Edits to a helical minibinder against a Streptomyces Hsp90 ATPase activator homologue

The binder covers a patch of strands and connecting loops, together with a short acidic stretch of helix, where charged side chains surround a few nonpolar ones. This surface belongs to a Streptomyces protein containing an activator of Hsp90 ATPase homologue 1/2-like C-terminal domain, and the sequence shown may be only part of that protein. Every structure and binding outcome here comes from computation, not experiment.

Target sequence: MPPVSHATSESRGAGRWLLRFEVHLPCADEALWPALTTPEGLRTWLGEADVLERRLGGDVTLRLRGGGPSVSGRVTAWDVERVAEYTVTGYGRIRFHLERVGTDSTVIRFLNERTGTDEERLDALAAWHHRFELLEAALQGDPAHRPHWTDARWAELRASYAAFSGA

Starting binder sequence: SEKRKELKRLLKKFLKRLSRQIDGFKEYLKKGEKPDPELIIKYFEQFVSSFERFKEEHIEILKKYEQ

Predicted structure:
């Protein structure tokens, strides 16, 4: 079963976009939290966190998978095992809201508020979708056989999002 | 009893999460930057929200074992 159950994007005017994902993961919120909030966890699916001060207002510097330069910003929301939000240059506001729905089941209600062109919107939708595929794999799979980012998968997802949006 | 076990687990989880949030606030204050008044308010709002959530969950457990 794929982890992404729902994904949308909405124009907020003036080149601003709100991306939303619902991501179903087979673990408790306590086990999911480190994957989103530690450099070691983030490395398995999102990228490198060269700086990550784990508190509201803390400094953040990230290098995300899928290309792009190092980006910096702050932790703009922090509610242990419920909400983590990083607001960084380039990628915008990246919010993970965890809702535990079972003993070993959690849904992330993900938001990314960002600026960009319509083409950059499609790029971002595909990138976050692929990252969430990697997150699920990181939480369940054998570390020795863990899938990794591929441009081919990203491009496939992008084409799918482009076709769905009617562009 | 099962009620007592469930309440103990809830309290333990709450205290662990609260301790980690307090540590974050202490680290913020220790960094040596001038405190941002608006951020201080957000920290307090977070603490209030945590206590309200704990209270609500505690009440839910009590209701579960009522009758």
């Amino acid at each position: 079963m794929p982890p992404v159950s729902h994904a949308t994007s909405e124009s907020r005017g003036a080149g601003r976009w709100l991306l939303r994902f619902e991501v179903h993961l087979p673990c408790a919120d306590e086990a999911l939290w480190p994957a989103l909030t530690t450099p070691e966890g983030l490395r398995t699916w999102l990228g490198e966190a060269d700086v990550l001060e784990r508190r509201l207002g803390g400094d953040v510097t990230l290098r995300l998978r899928g290309g792009g330069p190092s980006v910096s910003g702050r932790v703009t929301a922090w509610d242990v095992e419920r909400v983590a939000e990083y607001t960084v240059t380039g990628y915008g506001r990246i919010r993970f809201h965890l809702e535990r729905v079972g003993t070993d089941s959690t849904v992330i209600r993900f938001l990314n508020e960002r600026t960009g062109t319509d083409e950059e919107r499609l790029d971002a939708l595909a990138a976050w979708h692929h990252r969430f595929e990697l997150l699920e794999a990181a939480l369940q799979g054998d570390p020795a056989h863990r899938p990794h980012w591929t441009d081919a998968r990203w491009a496939e997802l992008r084409a799918s999002y482009a076709a769905f949006s009617g562009a | 009893s099962e009620k007592r076990k469930e309440l103990k687990r809830l309290l333990k989880k709450f205290l662990k999460r609260l301790s980690r949030q307090i540590d974050g606030f202490k680290e913020y204050l220790k960094k040596g930057e001038k405190p941002d008044p608006e951020l201080i308010i957000k920290y307090f709002e977070q603490f209030v929200s945590s206590f309200e959530r704990f209270k609500e969950e505690h009440i839910e457990i009590l209701k579960k074992y009522e009758q």

The binder has 67 residues and meets the target with two helices. On the first, K13 and R17 form salt bridges with target E30, and R17 also reaches target D29 and E81. Binder R17, R20 and Q21 lie against target V80. On the second helix, L39 and Y43 rest on target L56, Q46 hydrogen-bonds to the backbone of target W78, and R53 pairs with target D79. All edits are in the binder, and each trial is compared with the parent, the best design up to that point.

Trial 1. With L to I at position 39 and S to A at position 50, the variant is likely a better binder than the parent. Both positions are on the second helix. L39 touches target L56 and G57, whereas I39 keeps only G57, which binder Y28 now also meets. S50 grazes target D79, and A50 has no lasting contact. Binder Q21 exchanges its contact with target V80 for a hydrogen bond to the backbone of target W78. Isoleucine may let the binder settle around the glycine, and alanine may steady the helix, but their contributions cannot be separated. Both edits are carried forward.

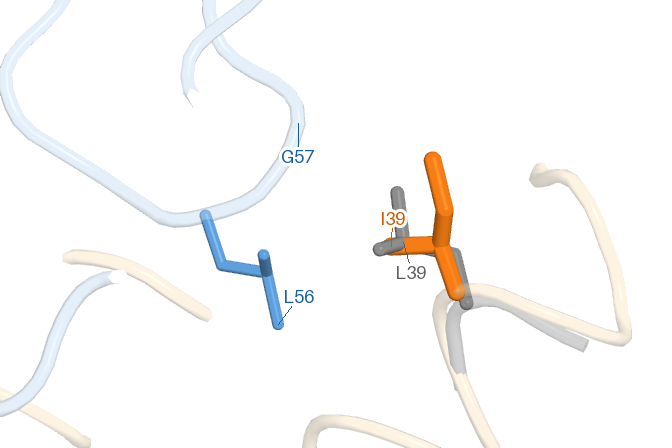
L to I at position 39 beside target L56 and G57, with the old side chain in gray, the new one in orange and target residues in blue. Dashes in these pictures mark polar contacts in a single prediction; a bond that most other predictions lack is treated as absent in the text.

Trial 2. Grafting Q to N at position 21 and G to E at position 32 onto the parent is predicted to improve its grip on the target. On the first helix, the shorter amide of N21 gives up the bond to the backbone of target W78. It instead nestles against target D79 and V80, hydrogen-bonding to D79 and the V80 backbone. In the binder's loop, where G32 has no stable partner, E32 forms a salt bridge with target R74. Either new polar interaction could underlie the gain, and both edits join the parent.

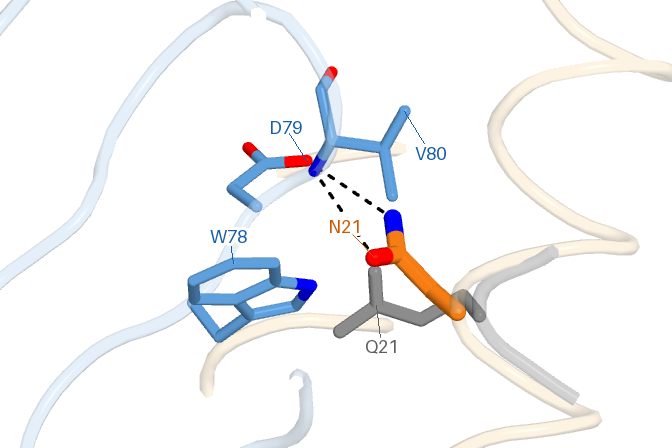
Q to N at position 21, with target W78, D79 and V80.

Trial 3. Carrying K to R at position 31, the binder is expected to be about unchanged in binding. Late in the first helix, lysine and arginine alike only brush target R55. The edit preserves the charge and adds no partner, which probably explains its neutrality. The parent keeps K31.

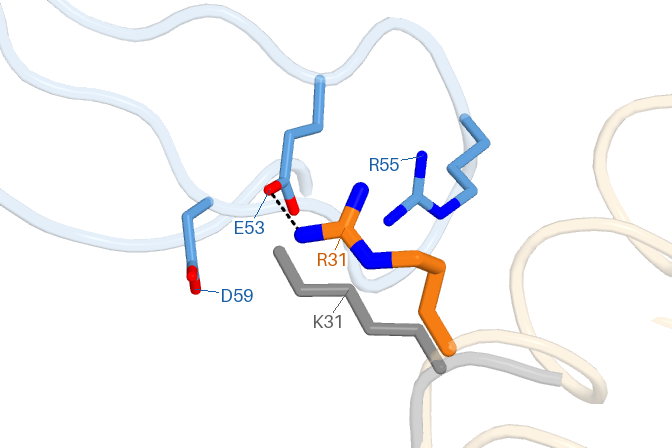
K to R at position 31, with target E53, R55 and D59.

Trial 4. For the variant with K to Y at position 31 and E to R at position 32, predicted binding trails far behind that of the parent. Y31 lacks even the lysine's faint contact with target R55. R32 hydrogen-bonds to the backbone of target G57, but it replaces the salt bridge to target R74 with a positive charge near that arginine. Repulsion is a plausible cause, although the tyrosine may contribute. Neither edit is kept.

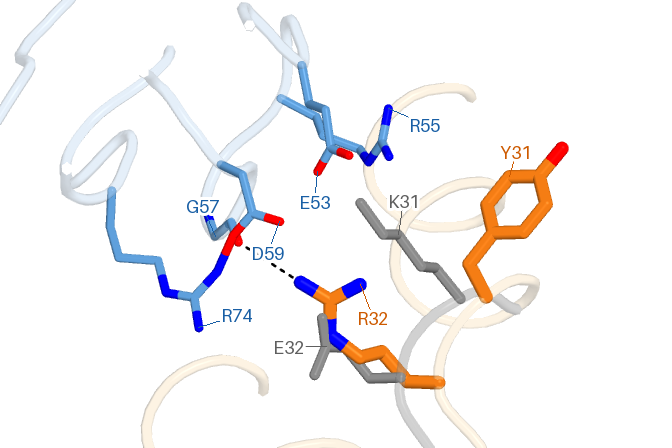
K to Y at position 31 and E to R at position 32, with target E53, R55, G57, D59 and R74.

Trial 5. If R to I at position 17 and R to M at position 53 are tested together, the variant should, by prediction, come out far behind the parent. R17 bridges to target D29, E30 and E81, while I17 makes no sustained contact. M53 loses the salt bridge to target D79 and only skims target R82. Binder K13 also lets go of target E30. Removing positive charge from both helices probably leaves this acidic region poorly complemented, and the pair is discarded.

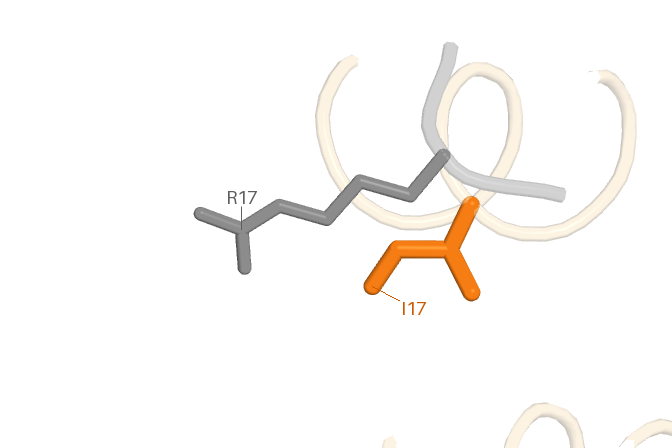
R to I at position 17, with the parent overlaid on the variant's pose and no target residue near enough to draw.

Trial 6. With I to L at position 39 and K to R at position 42, the variant is likely a poorer binder than the parent. L39 regains target L56. K42 only grazes target L56 and T76, whereas R42 rests on L56 and hydrogen-bonds to the T76 backbone. Elsewhere, however, binder Y28 leaves target G57 and binder E32 loses target R74. The local gains may come at the expense of the neighboring fit, so a better-connected side chain need not mean a better interface. The parent keeps I39 and K42.

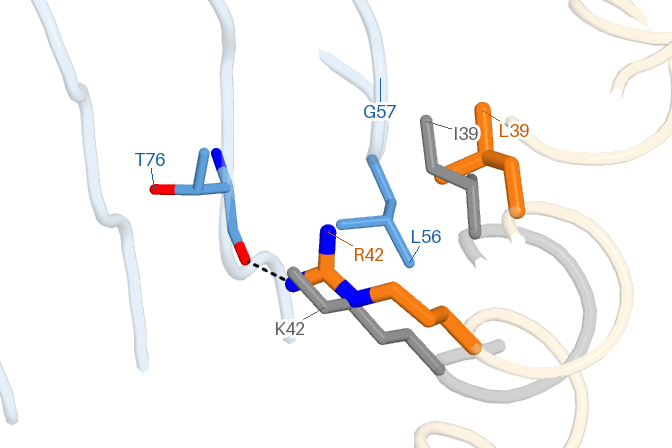
I to L at position 39 and K to R at position 42, with target L56, G57 and T76.

Trial 7. Introducing G to W at position 24 is predicted to loosen the parent's grip greatly. G24, on the first helix, only just reaches target R55, while the tryptophan presses against target R55, W78 and V80. Further along that helix, the salt bridges from binder K13 to target E30 and from binder R17 to target D29 disappear. The large ring probably acts as a wedge where the helix needs to lie close. Glycine stays.

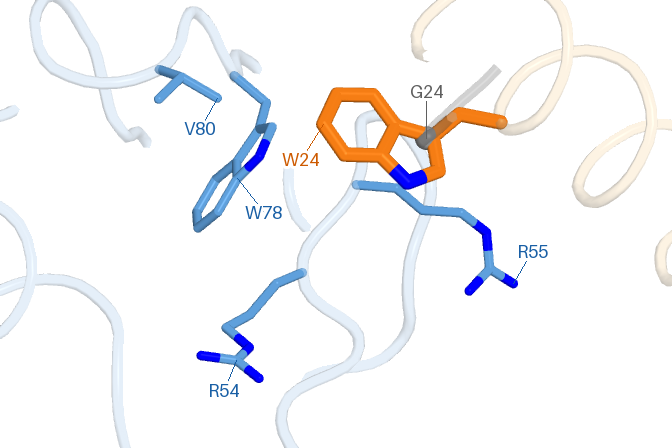
G to W at position 24, with target R54, R55, W78 and V80.

Trial 8. Carrying E to D at position 32 and R to H at position 53, the binder is essentially unchanged in modelled binding. The shorter D32 no longer reaches target R74. H53 still leans on target R82 but drops both the salt bridge to target D79 and the like-charge pairing with R82. On the first helix, R9 and K13 pick up target E30 and D29 as R17 releases them. Neither of the bridges lost at the edited positions appears indispensable, though these other changes may compensate. The parent is retained.

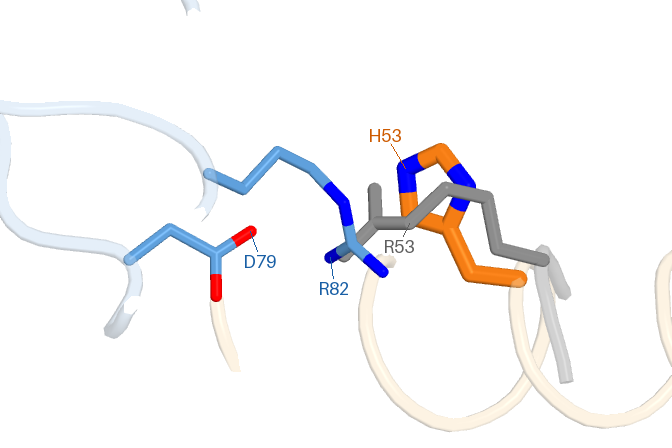
R to H at position 53, with target D79 and R82.

Trial 9. For the variant with N to Y at position 21 and Y to W at position 43, computed binding falls far short of the parent's. In the parent, N21 hydrogen-bonds to target D79 and V80, and Y43 lies on target L56 while bonding to its backbone. The variant cannot be placed reliably on the target, so its contacts are unknown. Both replacements are bulkier and might crowd these sites, but neither can be singled out. Both are dropped.

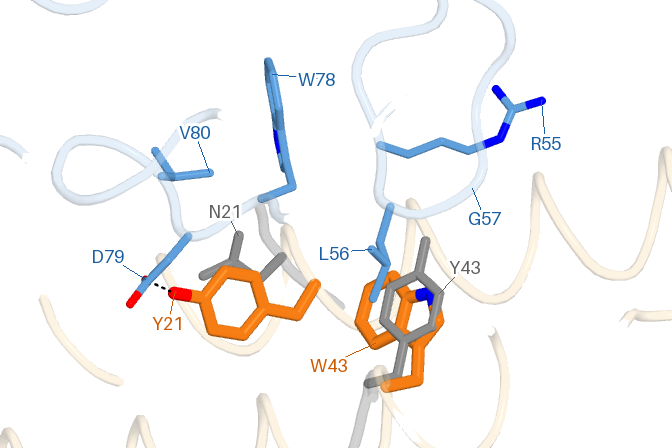
N to Y at position 21 and Y to W at position 43, with target R55, L56, G57, W78, D79 and V80.

Trial 10. If Q to F at position 46 is tested, it is expected to come out ahead of the parent. On the second helix, Q46 both touches and hydrogen-bonds to target D79, and F46 keeps the contact without the bond. The first helix's charges also rearrange: R17 moves from target D29 and E30 to D79, K13 gains target D29, and K16 gains target E81. An aromatic ring is not an obvious partner for aspartate, so the benefit may come from covering more surface and releasing D79 to pair with R17. This edit alone produces the gain, and it is carried forward.

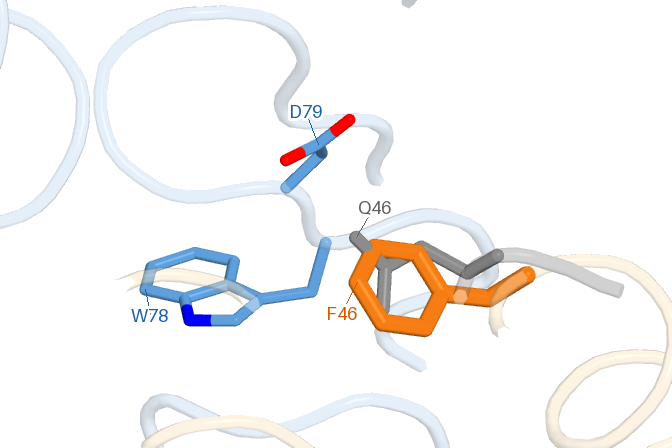
Q to F at position 46, with target W78 and D79.

Trial 11. With S to N at position 1 and I to V at position 40, the variant likely binds on a par with the parent. Position 1 is at the chain's start and position 40 is on the second helix. Neither engages the target before or after, which fits the neutral result. The edits are not adopted.

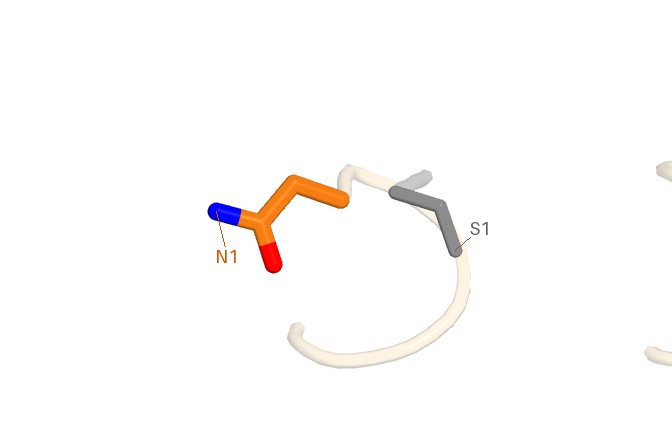
S to N at position 1, with no target residue near enough to draw.

Trial 12. Grafting R to L at position 20 and Y to K at position 43 onto the parent is predicted to weaken its hold sharply. L20 touches target V80 just as R20 does. K43 abandons target L56 for a hydrogen bond to the backbone of target W78 and a salt bridge with target D79. The binder shifts, losing the links from its K13, K16 and R17 to target D29, E81 and D79, respectively, although R17 finds target E30 and E81. The lysine may be drawing D79 away from R17 while leaving L56 uncovered. Both edits are set aside.

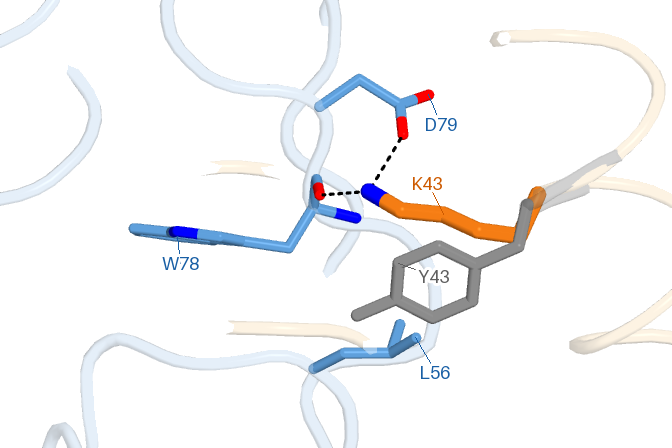
Y to K at position 43, with target L56, W78 and D79 and the parent overlaid on the variant's pose.

Trial 13. Carrying E to Q at position 27, the binder is expected to bind much as the parent does. E27, on the first helix, lies against target R55. Q27 keeps that contact and adds a hydrogen bond, while binder K31 gains target E53 and D59. These additions bring no clear benefit, perhaps because exposed polar groups are already well satisfied by water. E27 remains.

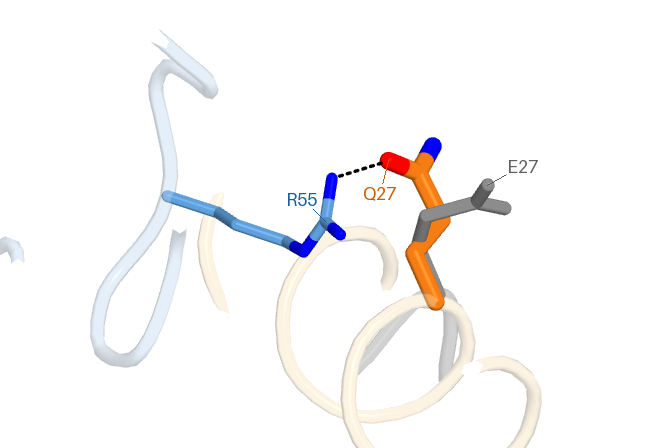
E to Q at position 27, with target R55.

Trial 14. With R to E at position 4 and A to G at position 50, predicted binding lags far behind that of the parent. Neither position holds a steady target contact in either design, so direct contacts do not explain the result. Binder R17 does swing back to target D29 and E30, leaving target D79 and V80, and binder K16 loses target E81. Glycine may destabilize the second helix, or the charge reversal on the first may reduce attraction to the acidic patch. The pair is not kept.

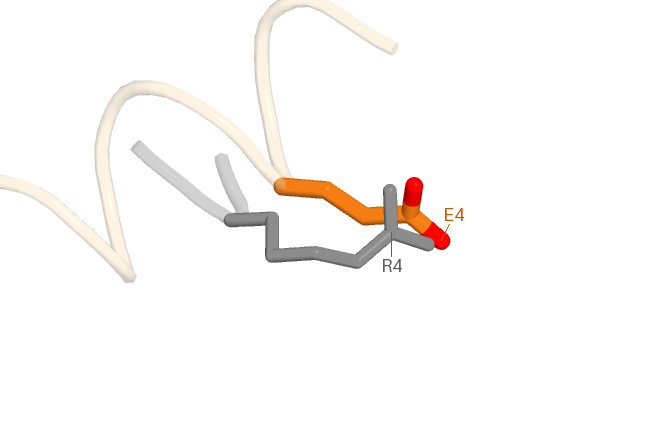
R to E at position 4, with no target residue near enough to draw.

Trial 15. If K to E at position 42 and Y to K at position 43 are tested, the variant is predicted to finish far behind the parent. K42 rests on target L56 and T76, whereas E42 pairs with target R95. K43 still touches target L56, but its hydrogen bond goes to the backbone of target W78 instead of L56. The binder moves, and its K13 and K16 lose their acidic partners. The new salt bridge apparently cannot offset the displacement, and the parent stands.

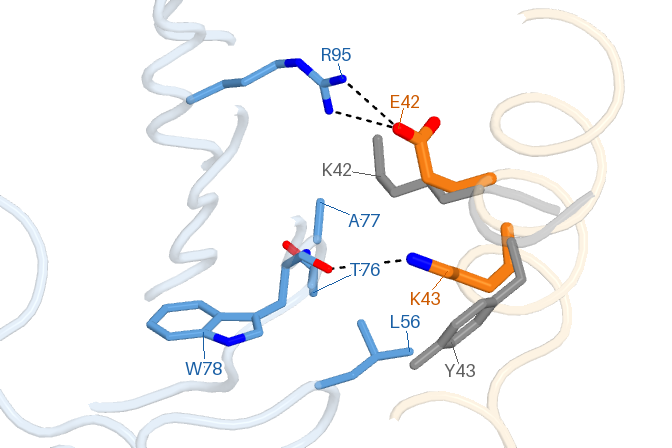
K to E at position 42 and Y to K at position 43, with target L56, T76, A77, W78 and R95 and the parent overlaid on the variant's pose.

Trial 16. With R to E at position 20 and F to N at position 46, the variant is likely a much poorer binder than the parent. E20 preserves the contact with target V80 but brings negative charge to an acidic loop. N46 trades the ring's contact with target D79 for a hydrogen bond to the backbone of target W78. Binder N21, which bonds to that backbone in the parent, loses it, and binder I39 leaves target G57. Both charge mismatch and the smaller side chain could be responsible. Neither edit is retained.

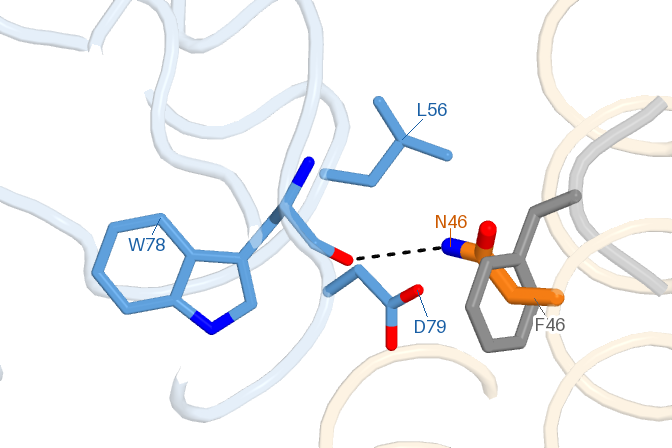
F to N at position 46, with target L56, W78 and D79.

Trial 17. Placing K to Q at position 31 and F to A at position 46 on the parent is predicted to loosen its grip severely. In the parent, K31 sits near the like charge of target R55 and F46 covers target D79. No dependable placement emerges for the variant. Loss of the ring is the likelier cause given trial 10, but the glutamine is not tested alone. Both edits are discarded.

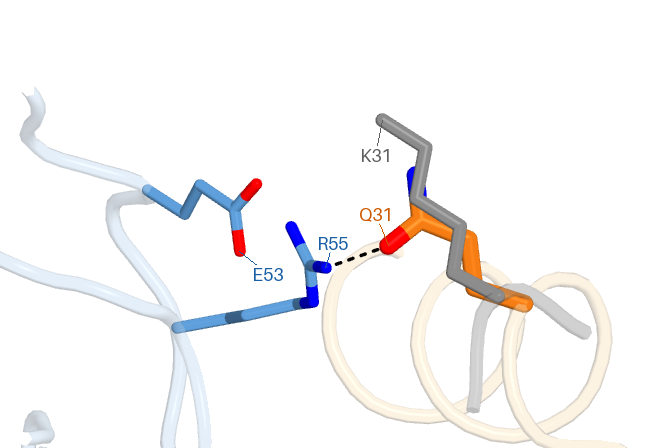
K to Q at position 31, with target E53 and R55.

Trial 18. Carrying only Y to K at position 43, the binder is greatly impaired in predicted binding. The tyrosine's contact with target L56 and its bond to that backbone are removed, and the modelled complex becomes too uncertain to read. This edit is therefore damaging by itself and could account for much of the loss in trials 12 and 15. A flexible lysine probably cannot replace a rigid ring that positions a hydroxyl group. Y43 stays.

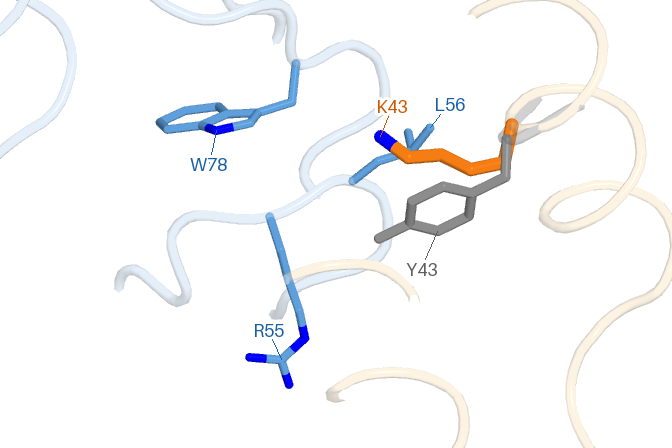
Y to K at position 43, with target R55, L56 and W78 and the variant overlaid on the parent's pose.

Trial 19. For the variant with R to A at position 9 and R to M at position 17, computed binding trails that of the parent. R9 pairs with target E30, and R17 pairs with target D79 while touching V80 and bonding to its backbone. Neither replacement keeps a lasting contact. Binder K13 and K16 also lose their bridges to target D29, E30 and E81, although binder K31 gains target E53 and D59. As in trial 5, the basic side chains seem to work as a group. The parent is unchanged.

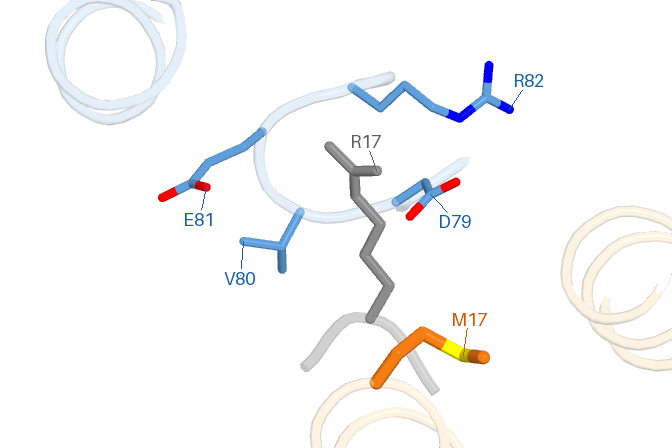
R to M at position 17, with target D79, V80, E81 and R82.

The best design overall is that of trial 10, which is predicted to bind far better than the start and has a confidently modelled interface. It carries Q to N at position 21, G to E at position 32, L to I at position 39, Q to F at position 46 and S to A at position 50.

Final binder sequence: SEKRKELKRLLKKFLKRLSRNIDGFKEYLKKEEKPDPEIIIKYFEFFVSAFERFKEEHIEILKKYEQ

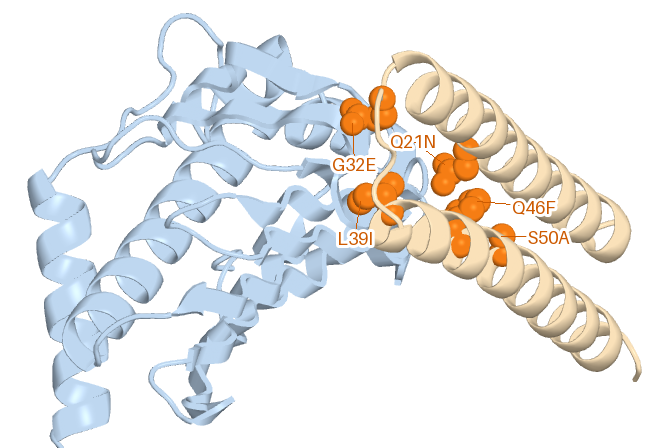
The whole final complex, with the target in pale blue, the binder in pale orange and the side chains that differ from the start as orange spheres.

Against this target, the predictions favor aromatic side chains on the second helix: tyrosine at position 43 against target L56, and phenylalanine at position 46 against target D79. These have the most direct support, from single edits. They also favor a basic face on the first helix, with R9, K13, K16 and R17 meeting target D29, E30, D79 and E81, and room for close approach at position 24. Paired edits give less certain support to a compact amide at position 21, isoleucine at position 39 beside target G57, a helix-forming residue at position 50, and an acid at position 32 near target R74. Positions 1, 27, 31 and 40 tolerate conservative changes, as position 53 appears to tolerate histidine. The predictions argue against lysine at position 43 and tryptophan at position 24. More tentatively, they also disfavor small residues at position 46, positive charge at position 32, and stripping arginines from the first helix.